# Replacements in a nanobody modelled against an archaeal Ssb-like OB fold

A loop methionine stood out at the binding site, where several side chains of the starting nanobody gathered around its flexible, nonpolar side chain. It belonged to the target, the single-stranded DNA binding protein Ssb-like OB fold domain-containing protein of a Candidatus Bathyarchaeota archaeon. Nothing was measured experimentally; all structures and binding outcomes were computed predictions.

Target sequence: MPRRLPERKRFNRSSKRKRSFKPVKMFFPRVPYSKPKPTLGEVKSFLRIADLNVGMKSVSVKAKVVEVSEPREVFSRFSNRLNRVATAVVEDESGRINLSLWNEQIDKVKVNDTVQINNGYVTEFRGIKHLNIGRYGTLEVLK

Starting nanobody (VHH, 113 residues): DVQLQASGGGSVQAGGSLRLSCVASQNLSSNWLMGWYRQVPGSQRERVALIYNDNKIYAGSVEGRFTISRDNAKNSIYLQMNNLKPEDSAVYYCRAFNGREYWGQGTQVTVSS

A model of the two together, with the target as the first chain:
């Protein structure tokens, strides 16, 4: 099958400069006992990737990993921490979406895994939708 | 299975308002994805508005003019359509999804200049 993506990706590894704000940085402190827990026993339904829209929160998706980018390092001056980020492409019967993976999440996921994201949210970067897990979401690798 | 019944369509002059209703045959919770789509002859069905939990998403062409809402006690969603334009003329369909997809039969909206 011919590839639809350009063969030449713009790798600007040496052009990476320090950035004050990173997607991996959570500005929220740890969450104390300030809110009731979610309803127990609720059966979650998964959304189709085609129905994900920028701005959606609390989304649950089950999908197959079809691609994972090379990890890249991102330094946060505010946290004085080196973070790793990679972009996966995940797929269900309705389409594909980018999935942002951070730090140890990258090591859990391989091409052809089936993954389940709970309590994720959808953002946009330069016109491309990204599914994000965030501090309050979860990632499970299903066998 | 869930049946969806759409109503509230009709004819209105440009600048007017209509409110569409979609009633489900069984109880729906906020974690169902529901929404309104529209189609003119010869075109593909297009997404107009979605509601999922507390998220409301609108097509750019209707943002600021249309409002989607949900009343779980009545198993219903609504589309309040204000400042209607001739290009809003279409058959409007409601949709529900919770692992399976359900569509209503549609209701015609006609906006004359």
């Amino acid at each position: 099958m011919p590839r639809r993506l350009p063969e030449r990706k713009r790798f600007n590894r040496s052009s990476k400069r320090k950035r004050s704000f990173k997607p991996v940085k959570m500005f929220f402190p740890r969450v104390p006992y300030s809110k009731p827990k979610p309803t127990l026993g609720e059966v979650k339904s998964f959304l189709r990737i085609a129905d994900l829209n920028v701005g959606m929160k609390s989304v649950s998706v089950k999908a197959k990993v079809v691609e994972v980018s090379e990890p890249r390092e991102v330094f946060s001056r505010f946290s004085n921490r080196l973070n790793r980020v990679a972009t996966a492409v995940v797929e269900d019967e309705s389409g594909r979406i980018n999935l942002s993976l951070w730090n140890e999440q990258i090591d859990k996921v391989k091409v052809n895994d089936t993954v389940q994201i709970n309590n994720g949210y959808v953002t946009e970067f330069r016109g491309i939708k990204h599914l994000n897990i965030g501090r309050y979401g979860t990632l499970e690798v299903l066998k | 299975d869930v049946q969806l019944q759409a109503s509230g369509g009709g004819s209105v002059q440009a600048g007017g308002s209509l409110r569409l209703s979609c009633v489900a045959s069984q109880n729906l919770s906020s974690n169902w994805l529901m929404g309104w789509y529209r189609q003119v002859p010869g075109s593909q069905r297009e997404r107009v508005a979605l509601i999922y939990n507390d998220n409301k998403i609108y097509a750019g062409s209707v943002e600021g003019r249309f409002t989607i809402s949900r009343d779980n006690a009545k198993n219903s969603i609504y589309l309040q359509m204000n400042n209607l334009k001739p290009e809003d003329s279409a058959v409007y369909y409601c949709r529900a999804f919770n692992g399976r997809e359900y569509w209503g039969q549609g209701t015609q909206v006609t906006v004359s200049s």

Numbering was sequential along each chain and followed no antibody scheme. In the starting model, binder Tyr52, Asn55 and Ile57, from the second complementarity-determining region (CDR2), surrounded that methionine, target Met56. Binder Phe97 lay against target Leu47 and Arg48, while binder Arg95 and Glu101 formed salt bridges with target Asp51 and Arg48, respectively. Each candidate carried replacements in the binder and was compared with the working design, the best sequence up to that point.

## p.Leu50Arg and p.Asn55Asp

Against the working design, p.Leu50Arg with p.Asn55Asp was at a large disadvantage in predicted binding. In CDR2, Leu50 had only grazed target Asp51, Asn53 and Met56, while Asn55 had rested on target Met56 and hydrogen-bonded to the backbone of target Lys57. The candidate could not be placed reliably. New charges beside the methionine may have been costly to shield from water.

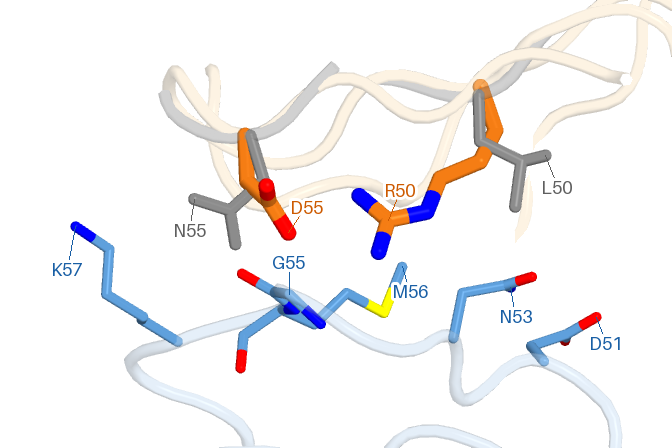
Replacements p.Leu50Arg and p.Asn55Asp are overlaid on the earlier pose near target Asp51, Met56 and Lys57, with old side chains gray, new ones orange and target residues blue. These views use one predicted model apiece and draw its polar contacts as dashes; the text follows the consensus of the predictions, so the two can differ.

## p.Leu33Trp and p.Asn98Phe

Once p.Leu33Trp and p.Asn98Phe were made, the modelled interaction was severely undermined. Leu33 in CDR1 had leaned on target Asp51, and Asn98 in CDR3 had brushed target Ser45. No dependable pose emerged, so crowding by the larger aromatic rings remained only a possible explanation.

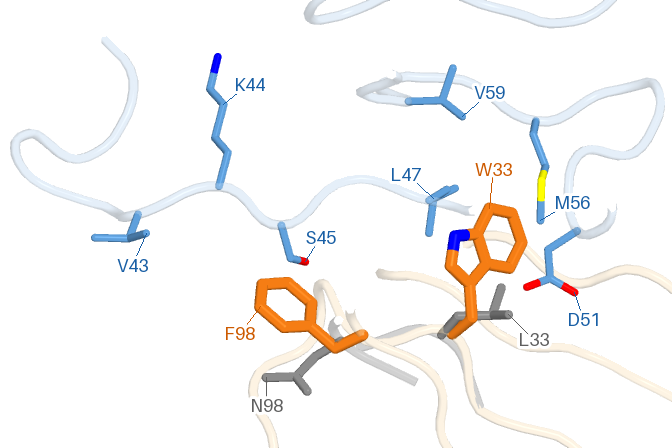
Replacements p.Leu33Trp and p.Asn98Phe are overlaid on the earlier pose near target Ser45, Leu47 and Asp51.

## p.Tyr52Phe and p.Phe97Ile

The candidate with p.Tyr52Phe and p.Phe97Ile showed a large loss of predicted affinity. Binder Tyr52 had contacted target Leu47, Met56 and Val59 and hydrogen-bonded to the backbone of target Ser58, while Phe97 in CDR3 had covered target Leu47 and Arg48. The replacements removed a hydroxyl and a flat ring, respectively, but the pose was uncertain and their effects could not be separated.

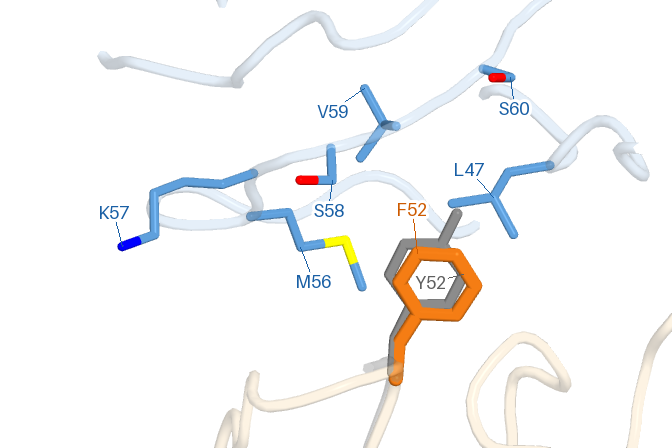
Replacement p.Tyr52Phe is overlaid on the earlier pose near target Leu47, Met56, Ser58 and Val59.

## p.Asn53Lys and p.Arg95Lys

Comparing p.Asn53Lys and p.Arg95Lys with the working design, predicted binding favored the working design. In CDR2, Lys53 turned a faint contact with target Ser58 into a hydrogen bond to its backbone, and in CDR3, Lys95 kept the salt bridge to target Asp51. The binder moved, gaining packing on target Leu47 and Lys57 but losing the bond from its Tyr52 to target Ser58. Conserving the charge pair did not ensure the same fit.

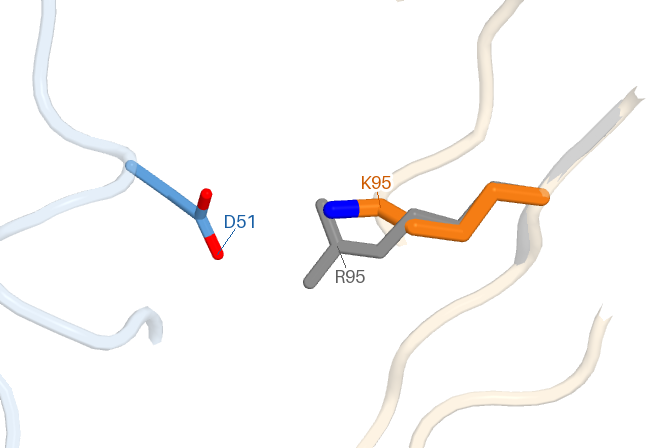
Replacement p.Arg95Lys appears beside target Asp51, with the old binder overlaid on the new pose.

## p.Trp32Leu and p.Tyr52Phe

With p.Trp32Leu and p.Tyr52Phe in place, the computed interaction was strengthened. In CDR1, Trp32 had made no lasting contact, whereas Leu32 settled against target Leu40 and Gly41. Binder Phe52 gave up the hydrogen bond but packed against target Leu47, Met56, Ser58 and Val59, a largely nonpolar patch suited to its ring. The pose changed, bringing binder Val2 onto target Leu40 and binder Asn27 onto target Thr39, with a backbone hydrogen bond to target Leu40. This wider footprint may have helped, and both replacements were carried forward.

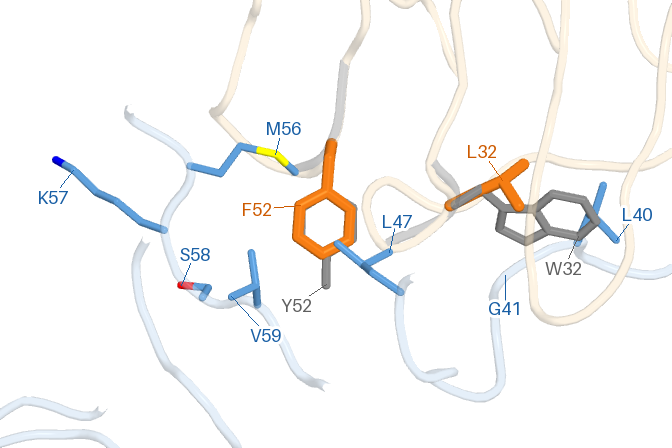
Replacements p.Trp32Leu and p.Tyr52Phe appear near target Leu40, Gly41, Leu47 and Met56, with the old binder overlaid on the new pose.

## p.Leu32Met and p.Arg95Trp

Introducing p.Leu32Met and p.Arg95Trp led to a steep fall in predicted affinity. Binder Met32 lost hold of target Leu40 and Gly41, and binder Trp95 touched target Asp51 without being able to pair with its charge. As the pose moved, binder Val2 packing and the backbone bonds of binder Asn27 and Ser29 were also lost from target Leu40.

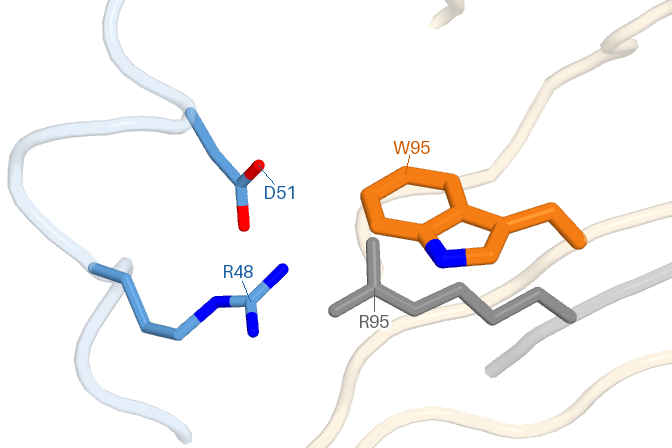
Replacement p.Arg95Trp is shown with target Arg48 and Asp51.

## p.Asn27Asp and p.Ser29Tyr

Set against the working design, p.Asn27Asp with p.Ser29Tyr fell behind in predicted binding. In CDR1, Asn27 had hydrogen-bonded to the backbone of target Lys37, Pro38 and Leu40, and Ser29 to that of target Leu40. In the altered pose, binder Asp27 scarcely reached target Leu40, binder Tyr29 lay on target Glu42, and binder Asn31 left target Lys44. The new packing apparently did not repay the lost backbone pairing.

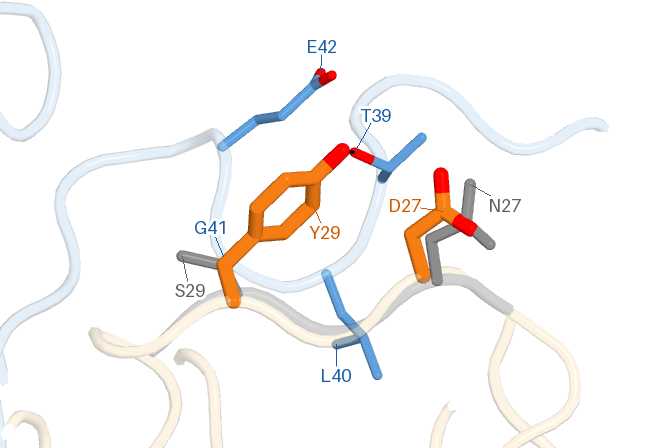
Replacements p.Asn27Asp and p.Ser29Tyr appear near target Thr39 to Glu42, with the old binder overlaid on the new pose.

## p.Phe52His and p.Phe97Trp

Once p.Phe52His and p.Phe97Trp were made, the modelled interaction grew stronger. Binder Trp97 kept the packing on target Leu47 and Arg48 and added a hydrogen bond to the backbone of target Phe46, plausibly through the ring NH that phenylalanine lacks. The smaller binder His52 stayed on target Leu47 and Met56 but drew back from target Ser58 and Val59. Packing of binder Asn31 on target Lys44 and binder Glu101 on target Arg48 was lost. Both replacements entered the working design, with their separate contributions unknown.

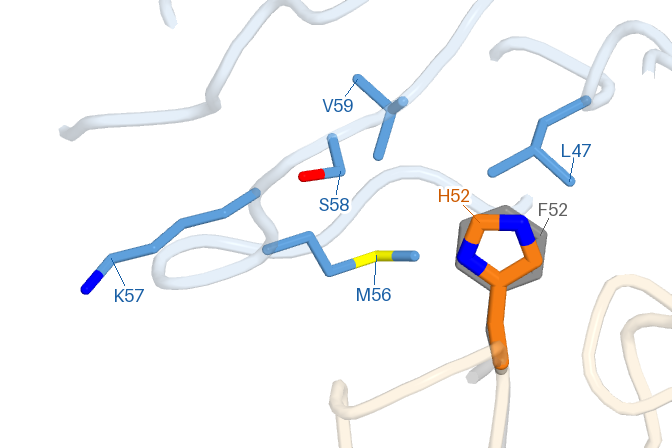
Replacement p.Phe52His is shown with target Leu47, Met56, Ser58 and Val59.

## p.Ile57Met and p.Tyr102Trp

The candidate bearing p.Ile57Met and p.Tyr102Trp lost predicted affinity. In CDR2, Met57 kept the contacts with target Asn53 and Met56 and extended to target Gly55. In CDR3, Trp102 reached target Leu40, where tyrosine had had no stable partner, and binder Asn98 gained a hydrogen bond to target Ser45. These added contacts did not explain the decline.

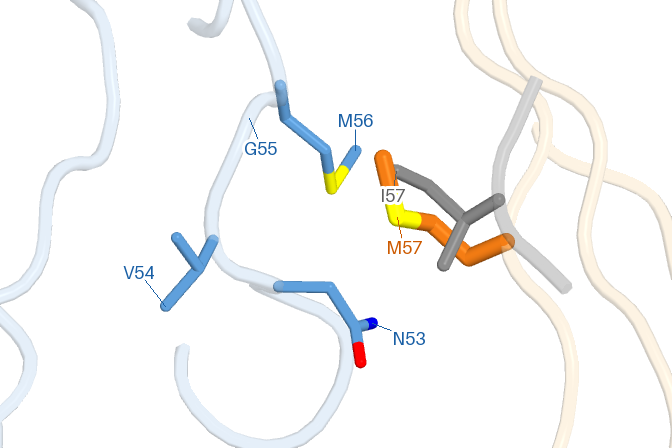
Replacement p.Ile57Met is shown with target Asn53 to Met56.

## p.Gln26Trp and p.Leu32Gly

For p.Gln26Trp with p.Leu32Gly, the predicted advantage went to the working design by a wide margin. In CDR1, Gln26 had skimmed target Lys37, Pro38 and Leu40, and Leu32 had sat against target Leu40 and Gly41. The candidate had no well-defined placement. Glycine may have loosened the loop, or tryptophan may have crowded its edge.

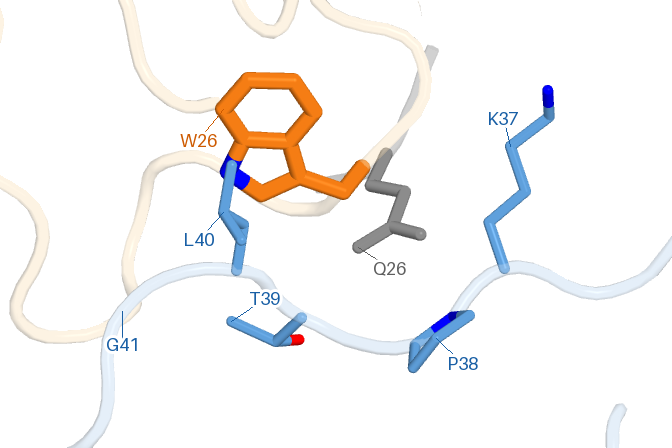
Replacement p.Gln26Trp is overlaid on the earlier pose near target Lys37 to Gly41.

## p.Leu32Ile and p.Asn53Gly

After p.Leu32Ile and p.Asn53Gly, the predicted interaction was strengthened. Binder Ile32 no longer rested on target Leu40 and Gly41, and binder Gly53 gave up a marginal contact with target Ser58. Neither engaged the target consistently, so the contacts left the gain unexplained, although an effect on loop shape was conceivable. This candidate became the working design.

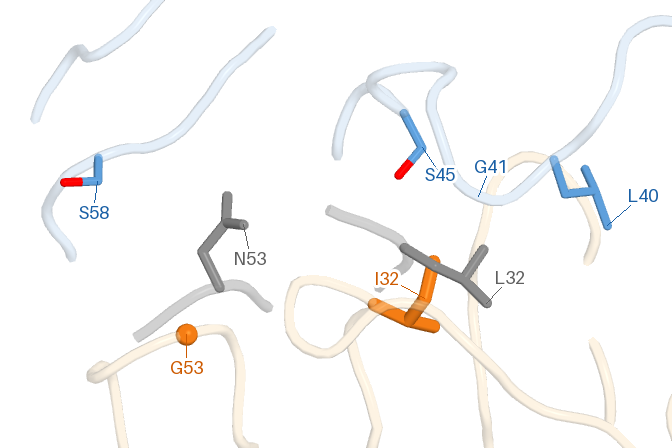
Replacements p.Leu32Ile and p.Asn53Gly are shown with target Leu40, Gly41, Ser45 and Ser58.

## p.Leu33Asn and p.Gly99Ser

Combining p.Leu33Asn and p.Gly99Ser brought a large loss of predicted affinity. Binder Leu33 had spanned target Leu47 and Asp51, while Gly99 in CDR3 had hardly met target Ser45. No reliable complex was obtained. A polar amide was plausibly a poor partner for target Leu47, though serine could also have restricted CDR3.

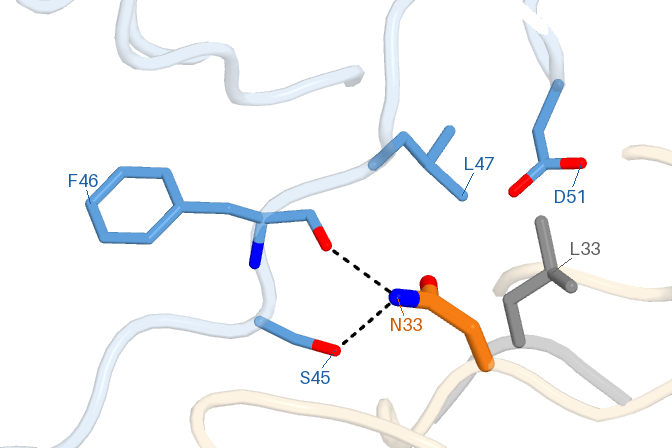
Replacement p.Leu33Asn is shown with target Ser45, Phe46, Leu47 and Asp51.

## p.Leu33Val and p.Asn55Gln

Relative to the working design, p.Leu33Val with p.Asn55Gln was far behind in predicted binding. Valine shortened the side chain that had reached target Leu47 and Asp51, and glutamine lengthened the one that had engaged target Met56 and the backbone of target Lys57. The pose was unresolved. Both replacements preserved chemical class, suggesting that geometry mattered at one or both positions.

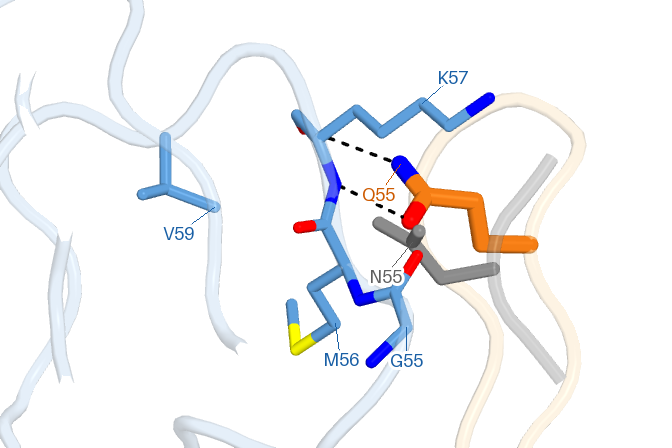
Replacement p.Asn55Gln is shown with target Gly55, Met56, Lys57 and Val59.

## p.Asn55Arg and p.Asn98Asp

Once p.Asn55Arg and p.Asn98Asp were introduced, the computed interaction was greatly weakened. Binder Arg55 lost the packing on target Met56 and the bond to the backbone of target Lys57, lying instead against that lysine, where like charges probably repelled. Binder Asp98, at a previously marginal position, and binder Gly99 gained backbone hydrogen bonds to target Ser45, which evidently did not compensate.

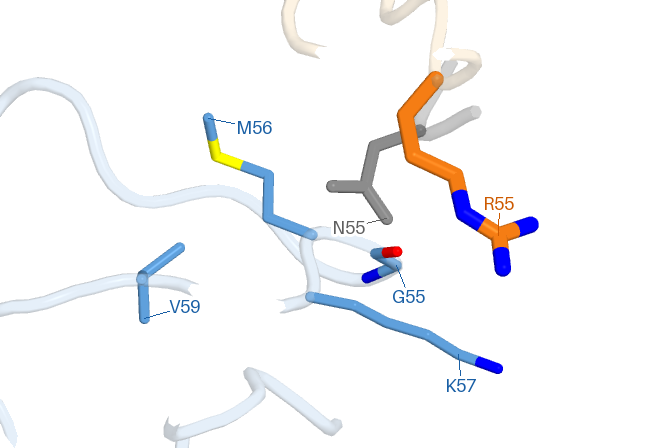
Replacement p.Asn55Arg is shown with target Gly55, Met56, Lys57 and Val59.

## p.Arg95His and p.Asn98Ser

The pairing of p.Arg95His and p.Asn98Ser lowered predicted affinity. Binder His95, shorter and mostly neutral, removed a like charge near target Arg48 but also the salt bridge to target Asp51. Binder Ser98 and Tyr102 settled on target Leu40, and binder Ser29 on target Gly41. However, binder Arg47 lost its hydrogen bond to target Asn53, and binder Trp97 left target Leu47. Central losses seemed to outweigh peripheral gains.

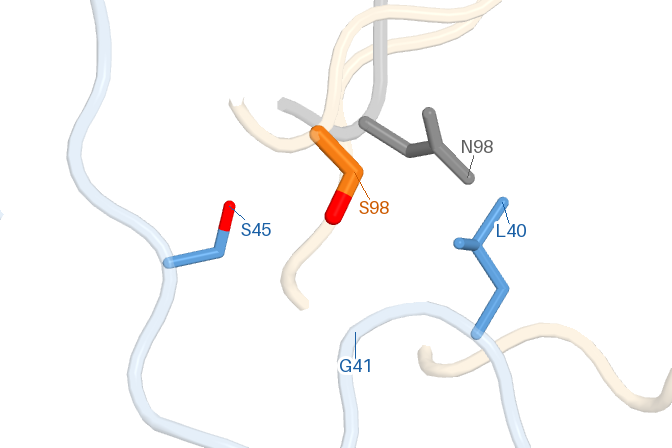
Replacement p.Asn98Ser is shown with target Leu40, Gly41 and Ser45.

## p.Leu33Ile and p.Glu101Asp

Compared with the working design, p.Leu33Ile with p.Glu101Asp was at a large predicted disadvantage. Binder Ile33 still met target Leu47 and Asp51, and Asp101 in CDR3 still paired with target Arg48. Yet the pose moved, bringing binder Ser29 onto target Gly41 and taking binder Trp97 off target Leu47. Different branching or the shorter acid may have forced this adjustment.

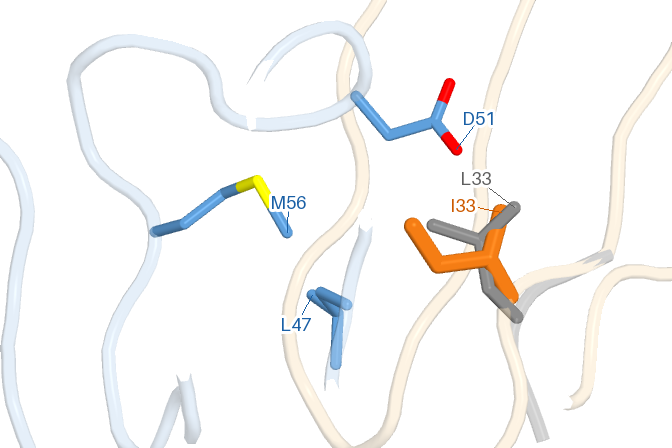
Replacement p.Leu33Ile appears near target Leu47, Asp51 and Met56, with the old binder overlaid on the new pose.

## p.Ser29Thr and p.Asn55Asp

With p.Ser29Thr and p.Asn55Asp made, the modelled interaction was sharply undermined. Binder Thr29 traded a glancing contact with target Gly41 for similarly light ones with target Thr39 and Leu40. Despite a changed pose, binder Asp55 kept the packing on target Met56 and the bond to the backbone of target Lys57. The contacts did not account for the loss, though partly burying a charge may have contributed.

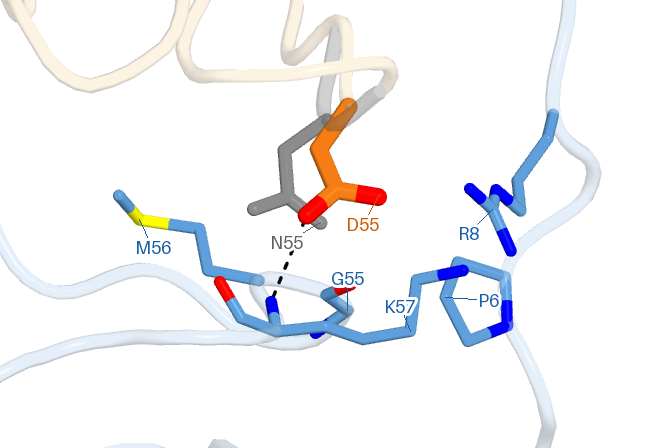
Replacement p.Asn55Asp appears near target Arg8, Met56 and Lys57, with the old binder overlaid on the new pose.

## p.Asn55Ile and p.Asn98Gly

The candidate with p.Asn55Ile and p.Asn98Gly showed a large drop in predicted affinity. Binder Ile55, whose side chain cannot hydrogen-bond, left target Met56 and simply lay against target Gly55 and Lys57. Binder Gly98 remained, like the asparagine, at the fringe of target Leu40 and Ser45. The binder repositioned, separating its Leu33 from target Leu47 and its Ile57 from target Met56, which probably compromised the nonpolar center.

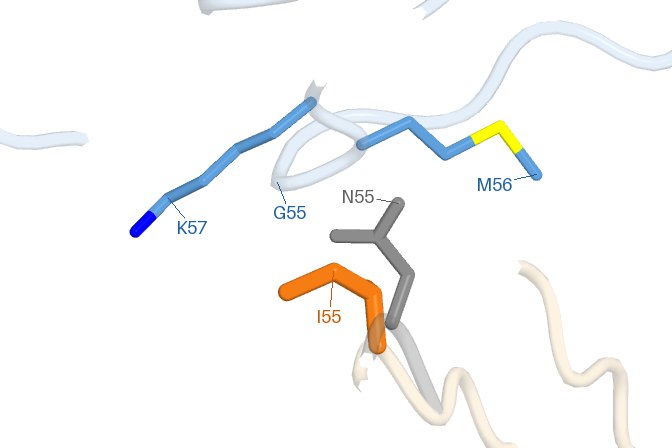
Replacement p.Asn55Ile appears near target Gly55, Met56 and Lys57, with the old binder overlaid on the new pose.

## The final design: p.Trp32Ile, p.Tyr52His, p.Asn53Gly and p.Phe97Trp

The best design overall was the candidate that introduced p.Leu32Ile and p.Asn53Gly. Its predicted binding was far better than that of the starting nanobody, and its interface was modelled with confidence.

Final sequence: DVQLQASGGGSVQAGGSLRLSCVASQNLSSNILMGWYRQVPGSQRERVALIHGDNKIYAGSVEGRFTISRDNAKNSIYLQMNNLKPEDSAVYYCRAWNGREYWGQGTQVTVSS

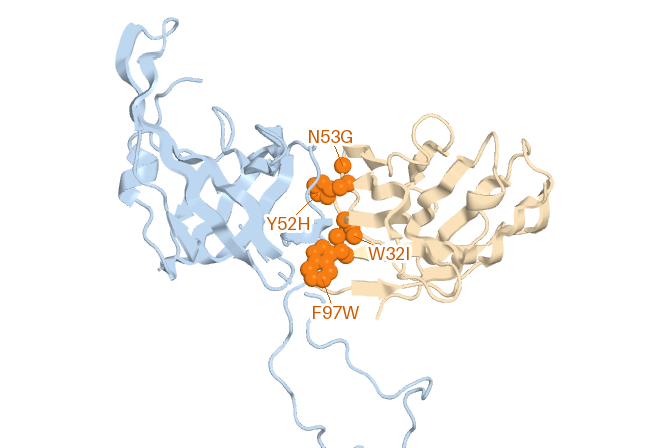
The whole final complex is shown with the target pale blue, the binder pale orange and side chains differing from the start as orange spheres.

## What the predictions favored

Because replacements came in pairs, preferences at single positions were inferences. Around target Leu47 and Met56, the predictions favored closely fitted packing from binder Leu33, Ile57, an aromatic ring at position 52 and another at 97. The best combination was His52 with Trp97, the latter also bonding to the backbone of target Phe46. At binder position 55 they favored asparagine, a short, neutral amide that both touched target Met56 and bonded to the backbone of target Lys57.

For the polar contacts, the models favored long charged side chains, with binder Arg95 facing target Asp51 and binder Glu101 facing target Arg48. Framework Arg47, never varied, hydrogen-bonded to target Asn53. Binder Ile32 and Gly53 were favored together without steady contacts of their own.

The predictions argued most consistently against altering binder Leu33 or Asn55, since every candidate that did so fared far worse, even with conservative replacements. Candidates with lysine, histidine or tryptophan at binder position 95 also lost ground. Extra contacts at the rim, near target Leu40 and Ser45, were not favored when they came at the expense of those around target Leu47, Asp51 and Met56.